# Mutations in a minibinder against a DUF6799 domain-containing protein

The target is a DUF6799 domain-containing protein from Flavobacteriaceae, possibly a single domain of it. The modelled site combines a largely hydrophobic N-terminal helix, a patch of strands with charged residues at its edge, and part of a helix near the C-terminus.

Target sequence: MKNILLLMLFAFLSIGSLYSQDKNKIEDANYCILLDGKVFAQVDGKIIQLEEAKELNNGTIVNPDGSYMLSNKSEARLKDGQCIGFSGKLYESQEKLNQSLLKQYKKLKR

The starting binder has 66 residues and three helices: SMSFEEQMMQIMVQMVRAMSPEEEEELYEEAEEILKEEASPVETRVKMIMLKRLIKKLRRMAEEQQ

Predicted structure:
């Protein structure tokens, strides 16, 4: 029972990692997330801590402290657990991002 | 309608509800051991944070049942 639960939990947490390695890459399979005051990024299936400002594909700049600046110079701050995909789209949680990835993947499937 | 993620979440809620505090601690120890074998220190730390938050969310959902 415990091994099955752990397998399900890891599978649930890793959905984005699997799609980020796909040949037909989905842009928001790469994303930034704020956790406990620190920003982490998933890039090509690997997780790193953000150490410098990162420019997203829409021109948004994400800072290591969780603040971000839109291309129009508007500033905002990520909430704990909130994700911003490399497209610049905000997701309220990793769960919401994973739902979006699943929908996009279905559209790309041959 | 119920998504695959919602169905998976409901199954996990029931399994976490049945888990004792002692079993939960053993799960964290096992998870960290597995992650250390396969992942970087940063990735291990991040995934352990996410795992603990997910279990906390699942327990909260289980408590909200009538």
């Amino acid at each position: 029972m415990k091994n099955i639960l752990l397998l399900m939990l890891f599978a649930f947490l890793s959905i984005g990692s699997l799609y980020s390695q796909d040949k037909n890459k989905i842009e928001d399979a790469n994303y930034c997330i704020l956790l406990d005051g620190k920003v982490f990024a998933q890039v090509d299936g690997k997780i790193i801590q953000l150490e410098e400002a990162k420019e997203l594909n829409n021109g948004t700049i994400v800072n290591p402290d969780g603040s971000y600046m839109l291309s129009n110079k508007s500033e905002a701050r990520l909430k704990d657990g909130q994700c911003i995909g490399f497209s610049g789209k905000l997701y309220e949680s990793q769960e919401k991002l994973n739902q979006s990835l699943l929908k996009q993947y279905k559209k790309l499937k041959r | 309608s119920m998504s695959f993620e919602e169905q998976m979440m409901q199954i996990m809620v029931q399994m976490v509800r049945a888990m004792s505090p002692e079993e939960e601690e053993e799960l964290y120890e096992e998870a960290e051991e597995i992650l250390k074998e396969e992942a970087s220190p940063v990735e291990t730390r991040v995934k352990m944070i996410m795992l603990k938050r997910l279990i906390k969310k699942l327990r909260r959902m289980a408590e909200e049942q009538q």

All structures are computed, and each change in binding is a prediction model's assessment of the interface rather than a measurement. Each candidate is made from, and compared with, the reference, meaning the best design up to that point. Mutated positions always belong to the binder.

1. The first candidate combines E to N at position 5, E to Q at position 30 and V to Y at position 42, and ranks far lower than the start. In the reference, these positions touch target Q99, target L6, and target F40 and I48, respectively. The candidate cannot be placed reliably on the target, so the loss cannot be traced to a particular contact.

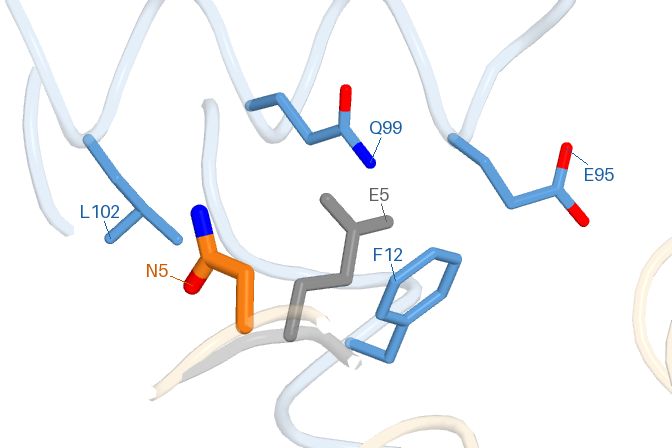
E to N at position 5, with the old side chain in gray, the new one in orange, and target F12, E95, Q99 and L102 in blue. In every panel, a dashed line is a polar contact in that particular model; some don't hold up in repeat predictions, and the text doesn't count them.

2. With E to M at position 5 and I to V at position 55, predicted binding is improved. In the first helix, the glutamate lay against target Q99, whereas the methionine reaches target F12, I15 and L102. The smaller V55 only grazes target L9, on which the isoleucine rested. Added hydrophobic packing at position 5 is the likelier cause, although neither mutation is tested alone. Both enter the reference.

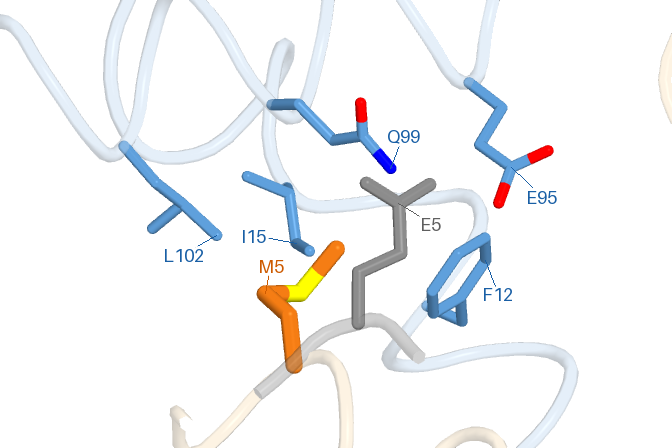
E to M at position 5, with target F12, I15, E95, Q99 and L102.

3. E to Q at position 26 leaves predicted binding essentially unchanged. A salt bridge from the binder's second helix to target K2 becomes a hydrogen bond, and binder I49 loses contact with target L35. A neutral polar partner appears sufficient for this lysine, but the reference keeps E26.

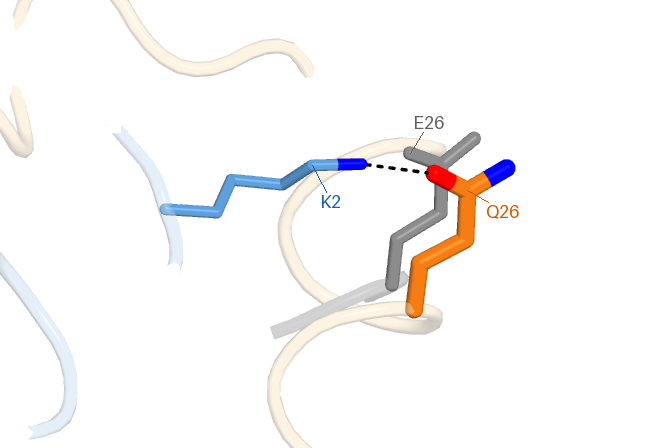
E to Q at position 26, beside target K2.

4. L to G at position 54 underperforms in silico. The leucine, in the third helix, sits against target L9, F12 and L13, while glycine holds no lasting contact. Binder M5 also parts from target I15, and binder L27 from target L9. Removing the side chain probably leaves a hydrophobic gap, and glycine may also loosen the helix.

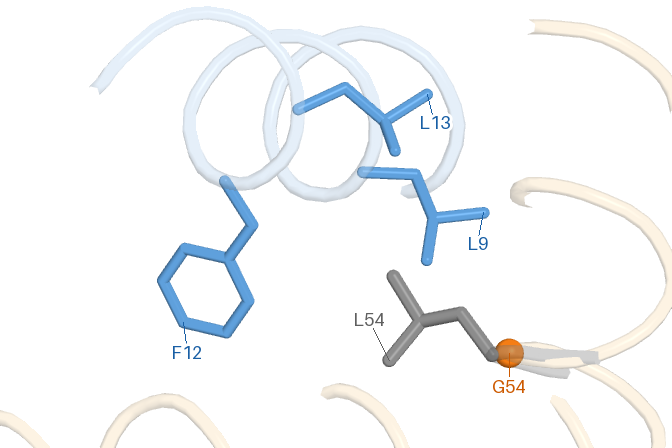
L to G at position 54, with target L9, F12 and L13.

5. A candidate with E to H at position 30 and L to H at position 35 ranks lower. Both second-helix positions keep their partners, target L6 and F10 respectively, and H30 adds a hydrogen bond to target N3. Binder L27, however, trades target L5 and L9 for K2, and binder I34 loses target F10. The new polar contact apparently does not make up for the thinner hydrophobic packing.

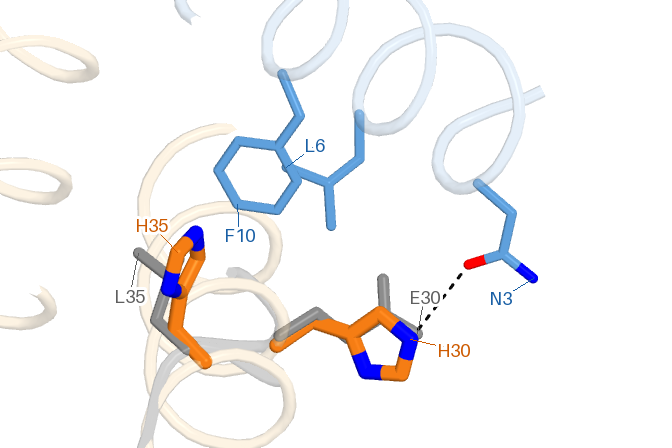
E to H at position 30 and L to H at position 35, with target N3, L6 and F10.

6. Together, M to V at position 9, V to L at position 46 and I to L at position 49 are inferior by the score. Position 9 keeps target F12 but loses E95, position 46 adds target L35 to F40 and I47, and position 49 shifts from target L35 to D36 and F40. Binder R45 gains target F40, but binder M5, K47 and M50 lose target L102, I47 and I33, respectively. Even conservative exchanges seem able to disturb the surrounding fit.

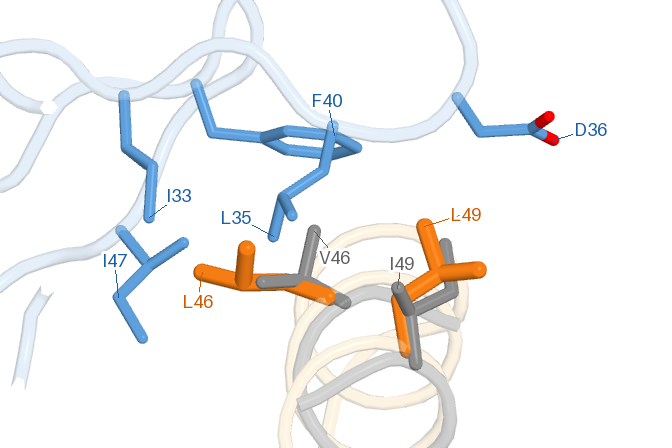
V to L at position 46 and I to L at position 49, with target I33, L35, D36, F40 and I47.

7. I to V at position 11, M to E at position 19 and R to V at position 53 sharply reduce predicted binding. In the reference, binder I11 meets target M8, the loop residue M19 meets target L5, and R53 lies on target L35 while forming salt bridges with target D36 and D80. No dependable model of the new complex emerges. Losing those salt bridges and placing a charge beside a leucine are both plausible causes.

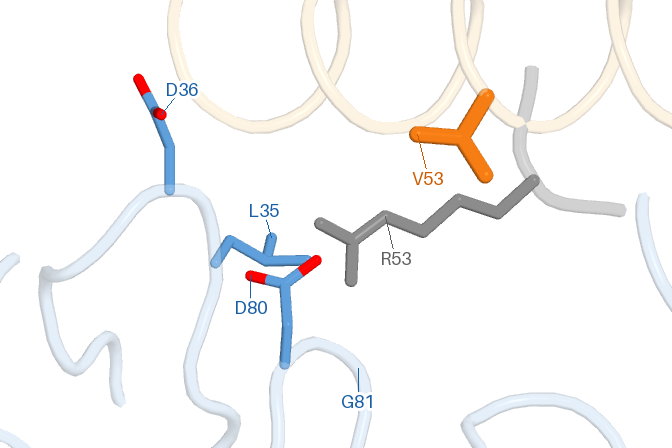
R to V at position 53, with target L35, D36, D80 and G81.

8. The pairing of E to K at position 23 and L to D at position 51 ranks far lower. Binder E23 only brushes target K2, whereas L51 is seated against target L9 and L13. The candidate's placement is uncertain, but a carboxylate facing these leucines is the more likely liability.

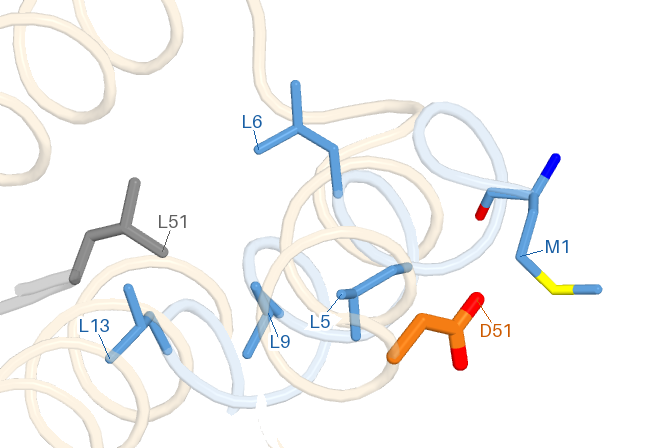
L to D at position 51, overlaid on the reference pose, with target M1, L5, L6, L9 and L13.

9. V to E at position 42 outperforms the reference in silico by a wide margin. The valine, early in the third helix, rested on target F40 and I48, while the glutamate scarcely reaches target Q49. Elsewhere, binder M5 exchanges target I15 for Q99, binder E43 gains target K46, and binder M50 moves from target I33 and Q94 to I47. These shifts do not readily explain so large a gain. E42 is carried forward.

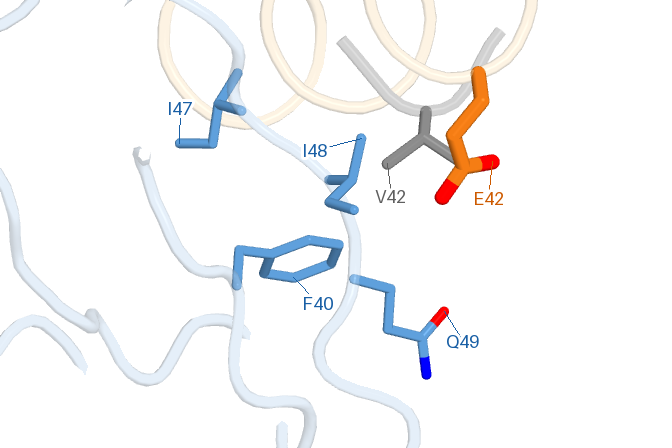
V to E at position 42, with target F40, I47, I48 and Q49.

10. M to L at position 50 is far inferior by the score. The methionine spans target L13, L35 and I47, linking the N-terminal helix to the strands, whereas the leucine touches target L35 and Q94. Binder V55 loses target L9 and binder E43 loses target K46, although binder M5 and E42 gain contacts. The lost reach to target L13 may contribute to the drop.

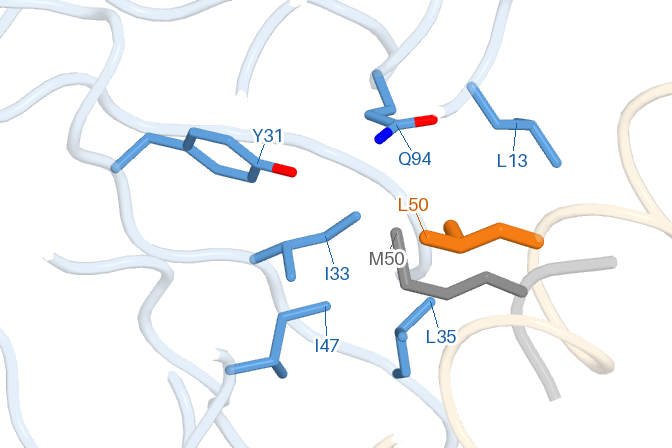
M to L at position 50, with target L13, Y31, I33, L35, I47 and Q94.

11. After E to D at position 43, predicted binding is reduced. Packing against target K46 gives way to a hydrogen bond with the backbone of target I47. Since the charge is the same, the longer reach or greater helix propensity of glutamate may be what matters.

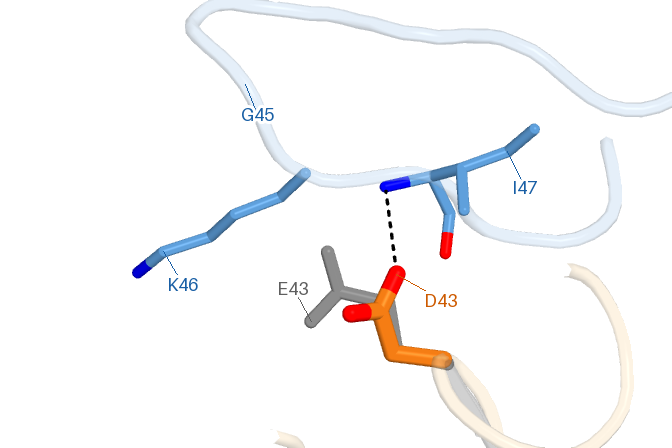
E to D at position 43, with target G45, K46 and I47.

12. R to E at position 45 ranks lower. Neither side chain engages the target consistently in this background, so the contacts do not account for the cost of reversing the charge.

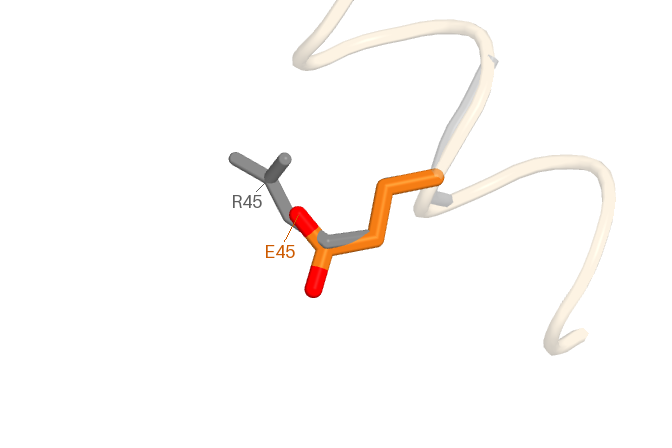
R to E at position 45, with no target residue near enough to be drawn.

13. The candidate carrying M to E at position 5 and L to F at position 54 underperforms heavily in silico. Binder E5 keeps target L102 and forms a salt bridge with target K106, but gives up target F12, N98 and Q99. Binder F54 retains the leucine's partners and adds target E95, while binder M8, E43 and M50 lose target A11, K46 and L13, respectively. Poorer hydrophobic packing at position 5, crowding by the ring, or both could be responsible.

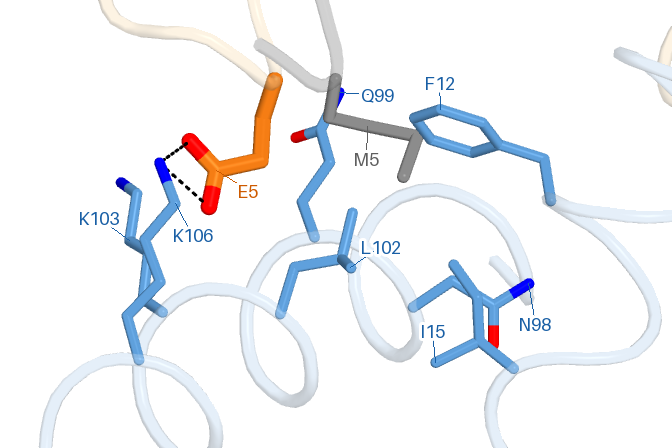
M to E at position 5, with target F12, I15, N98, Q99, L102, K103 and K106.

14. F to I at position 4 ranks about level with the reference. The phenylalanine touches target L102 and the isoleucine finds no regular partner, which suggests that this peripheral contact contributes little. The reference retains F4.

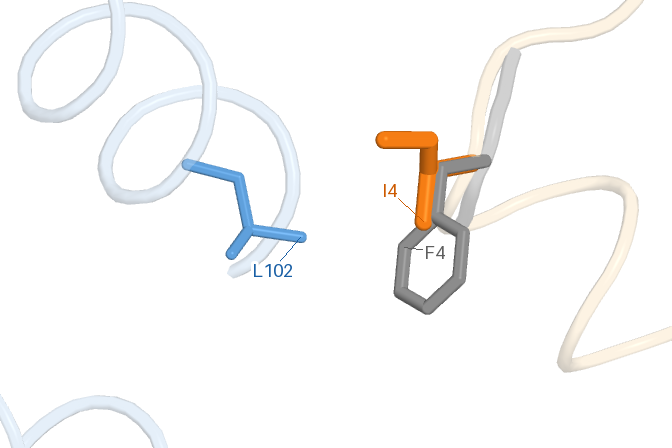
F to I at position 4, beside target L102.

15. With E to D at position 43 and V to F at position 46, the candidate is inferior by the score. Position 43 leaves target K46 and only skims target I47, while F46 adds target L35 to the valine's partners, F40 and I47. Among other shifts, binder E42 gains target I48 and Q49, but binder M8 loses target A11 and binder I34 loses target F10. D43 already ranks lower alone, so the ring's own effect is unclear.

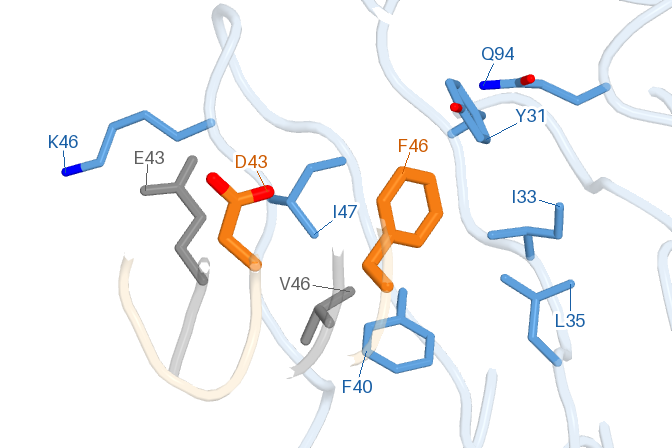
V to F at position 46 and E to D at position 43, with target residues including L35, F40, K46 and I47.

16. R to E at position 45, K to A at position 47 and K to E at position 57 greatly reduce predicted binding. Position 45 still lacks a stable partner, position 47 no longer reaches target I47, and position 57 loses its salt bridge with target E95. Binder V55 also separates from target L9. The drop exceeds that for E45 alone, suggesting that at least one of the lysines is useful.

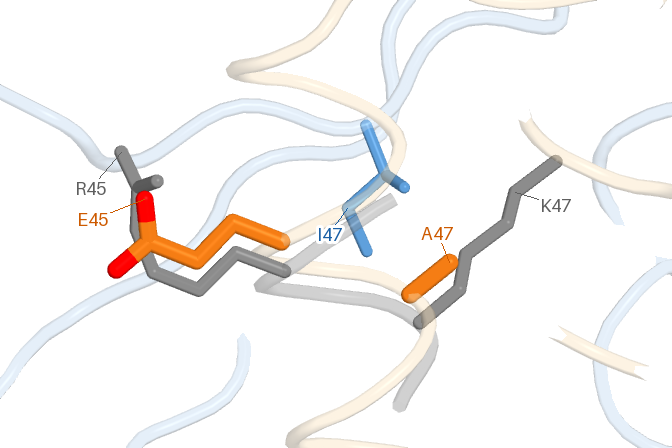
K to A at position 47 and R to E at position 45, with target I47.

17. L to Y at position 51 ranks far lower. The tyrosine keeps target L9 and L13 and also reaches target F10, which binder L35 no longer touches. The bulkier, more polar side chain may displace a neighbor in a region that leucine already fills well.

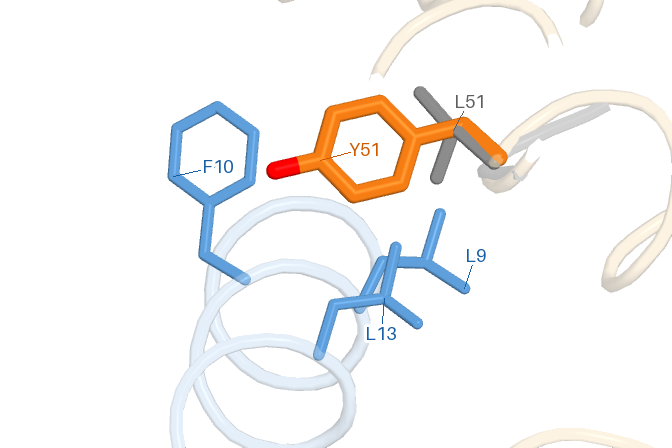
L to Y at position 51, with target L9, F10 and L13.

18. The combination of E to L at position 38, R to E at position 45 and M to L at position 50 outperforms the reference in silico. Position 38 has no persistent target contact before or after. Unlike the arginine it replaces, E45 forms a salt bridge with target K38 and lies against target F40. Position 50 exchanges target I47 for Q94, keeping L35 and, this time, L13. Binder E42 settles on target I47 and I48, while binder M8, E43 and K47 lose target M8, K46 and I47, respectively. Because E45 and L50 each rank lower alone, the gain appears to depend on the combination, perhaps through a small repositioning of the third helix. All three mutations are carried forward.

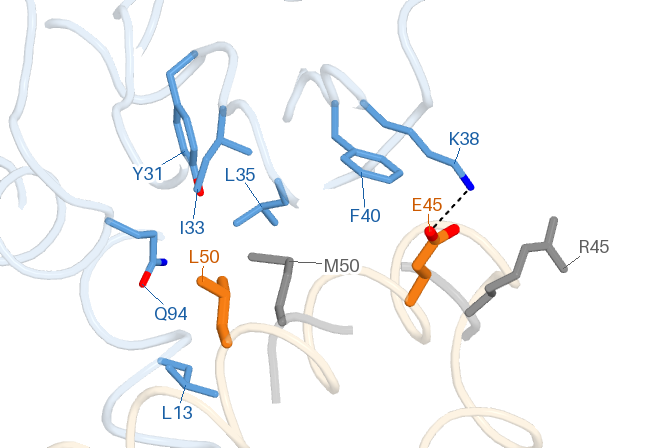
M to L at position 50 and R to E at position 45, with target residues including L13, L35, K38, F40 and Q94.

19. A candidate with V to K at position 16, E to F at position 45 and K to F at position 57 is far inferior by the score. Binder K16 makes only glancing contact with target L5, against which the valine packed. F45 keeps target F40 but cannot form the salt bridge with target K38, and F57 forfeits the one with target E95. New contacts from binder M8 to target M8 and from binder M19 to target K2 apparently do not offset these losses.

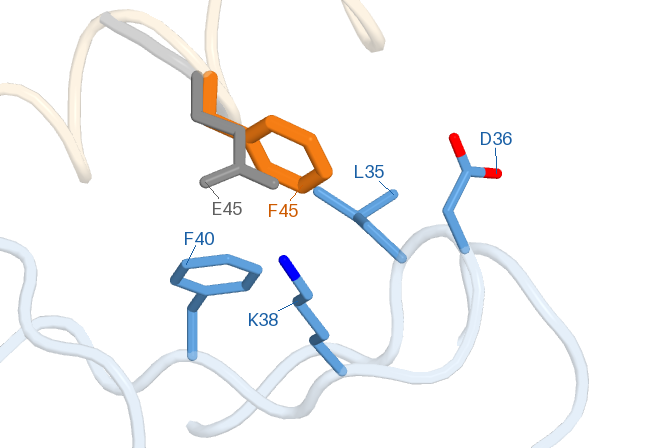
E to F at position 45, with target L35, D36, K38 and F40.

The best design overall is candidate 18, which ranks far higher than the start and has a confidently predicted interface. It differs from the starting binder by M5, L38, E42, E45, L50 and V55.

Final sequence: SMSFMEQMMQIMVQMVRAMSPEEEEELYEEAEEILKELASPEETEVKMILLKRLVKKLRRMAEEQQ

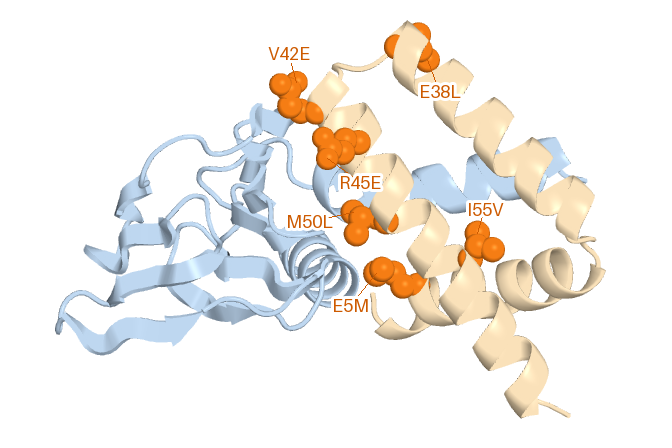
The final complex, with the target in pale blue, the binder in pale orange and the side chains that differ from the start as orange spheres.

The predictions favor a binder that covers the target's N-terminal helix, especially L5, L6, L9, F10, F12 and L13, with closely fitting nonpolar side chains. Binder M12, L27, L35, L51 and L54 supply much of this surface, and methionine at position 5 extends it toward target I15 and L102. Leucine is the preferred residue among those tried at positions 51 and 54. Against the strands, the predictions favor glutamate at positions 42 and 43, with V46 and I49 retained. E45 and L50 are favored when introduced together with L38, but not singly.

Around this hydrophobic center, the best model pairs binder R53 with target D36 and D80, binder K57 with target E95, and binder E45 with target K38. Positions 4 and 26 appear more tolerant. The predictions argue against glycine at position 54, tyrosine at 51 and aspartate at 43. Less directly, since the evidence comes from combined mutations, they also disfavor charges at the nonpolar positions 5, 16, 19 and 51, and the removal of the basic side chains at 53 and 57.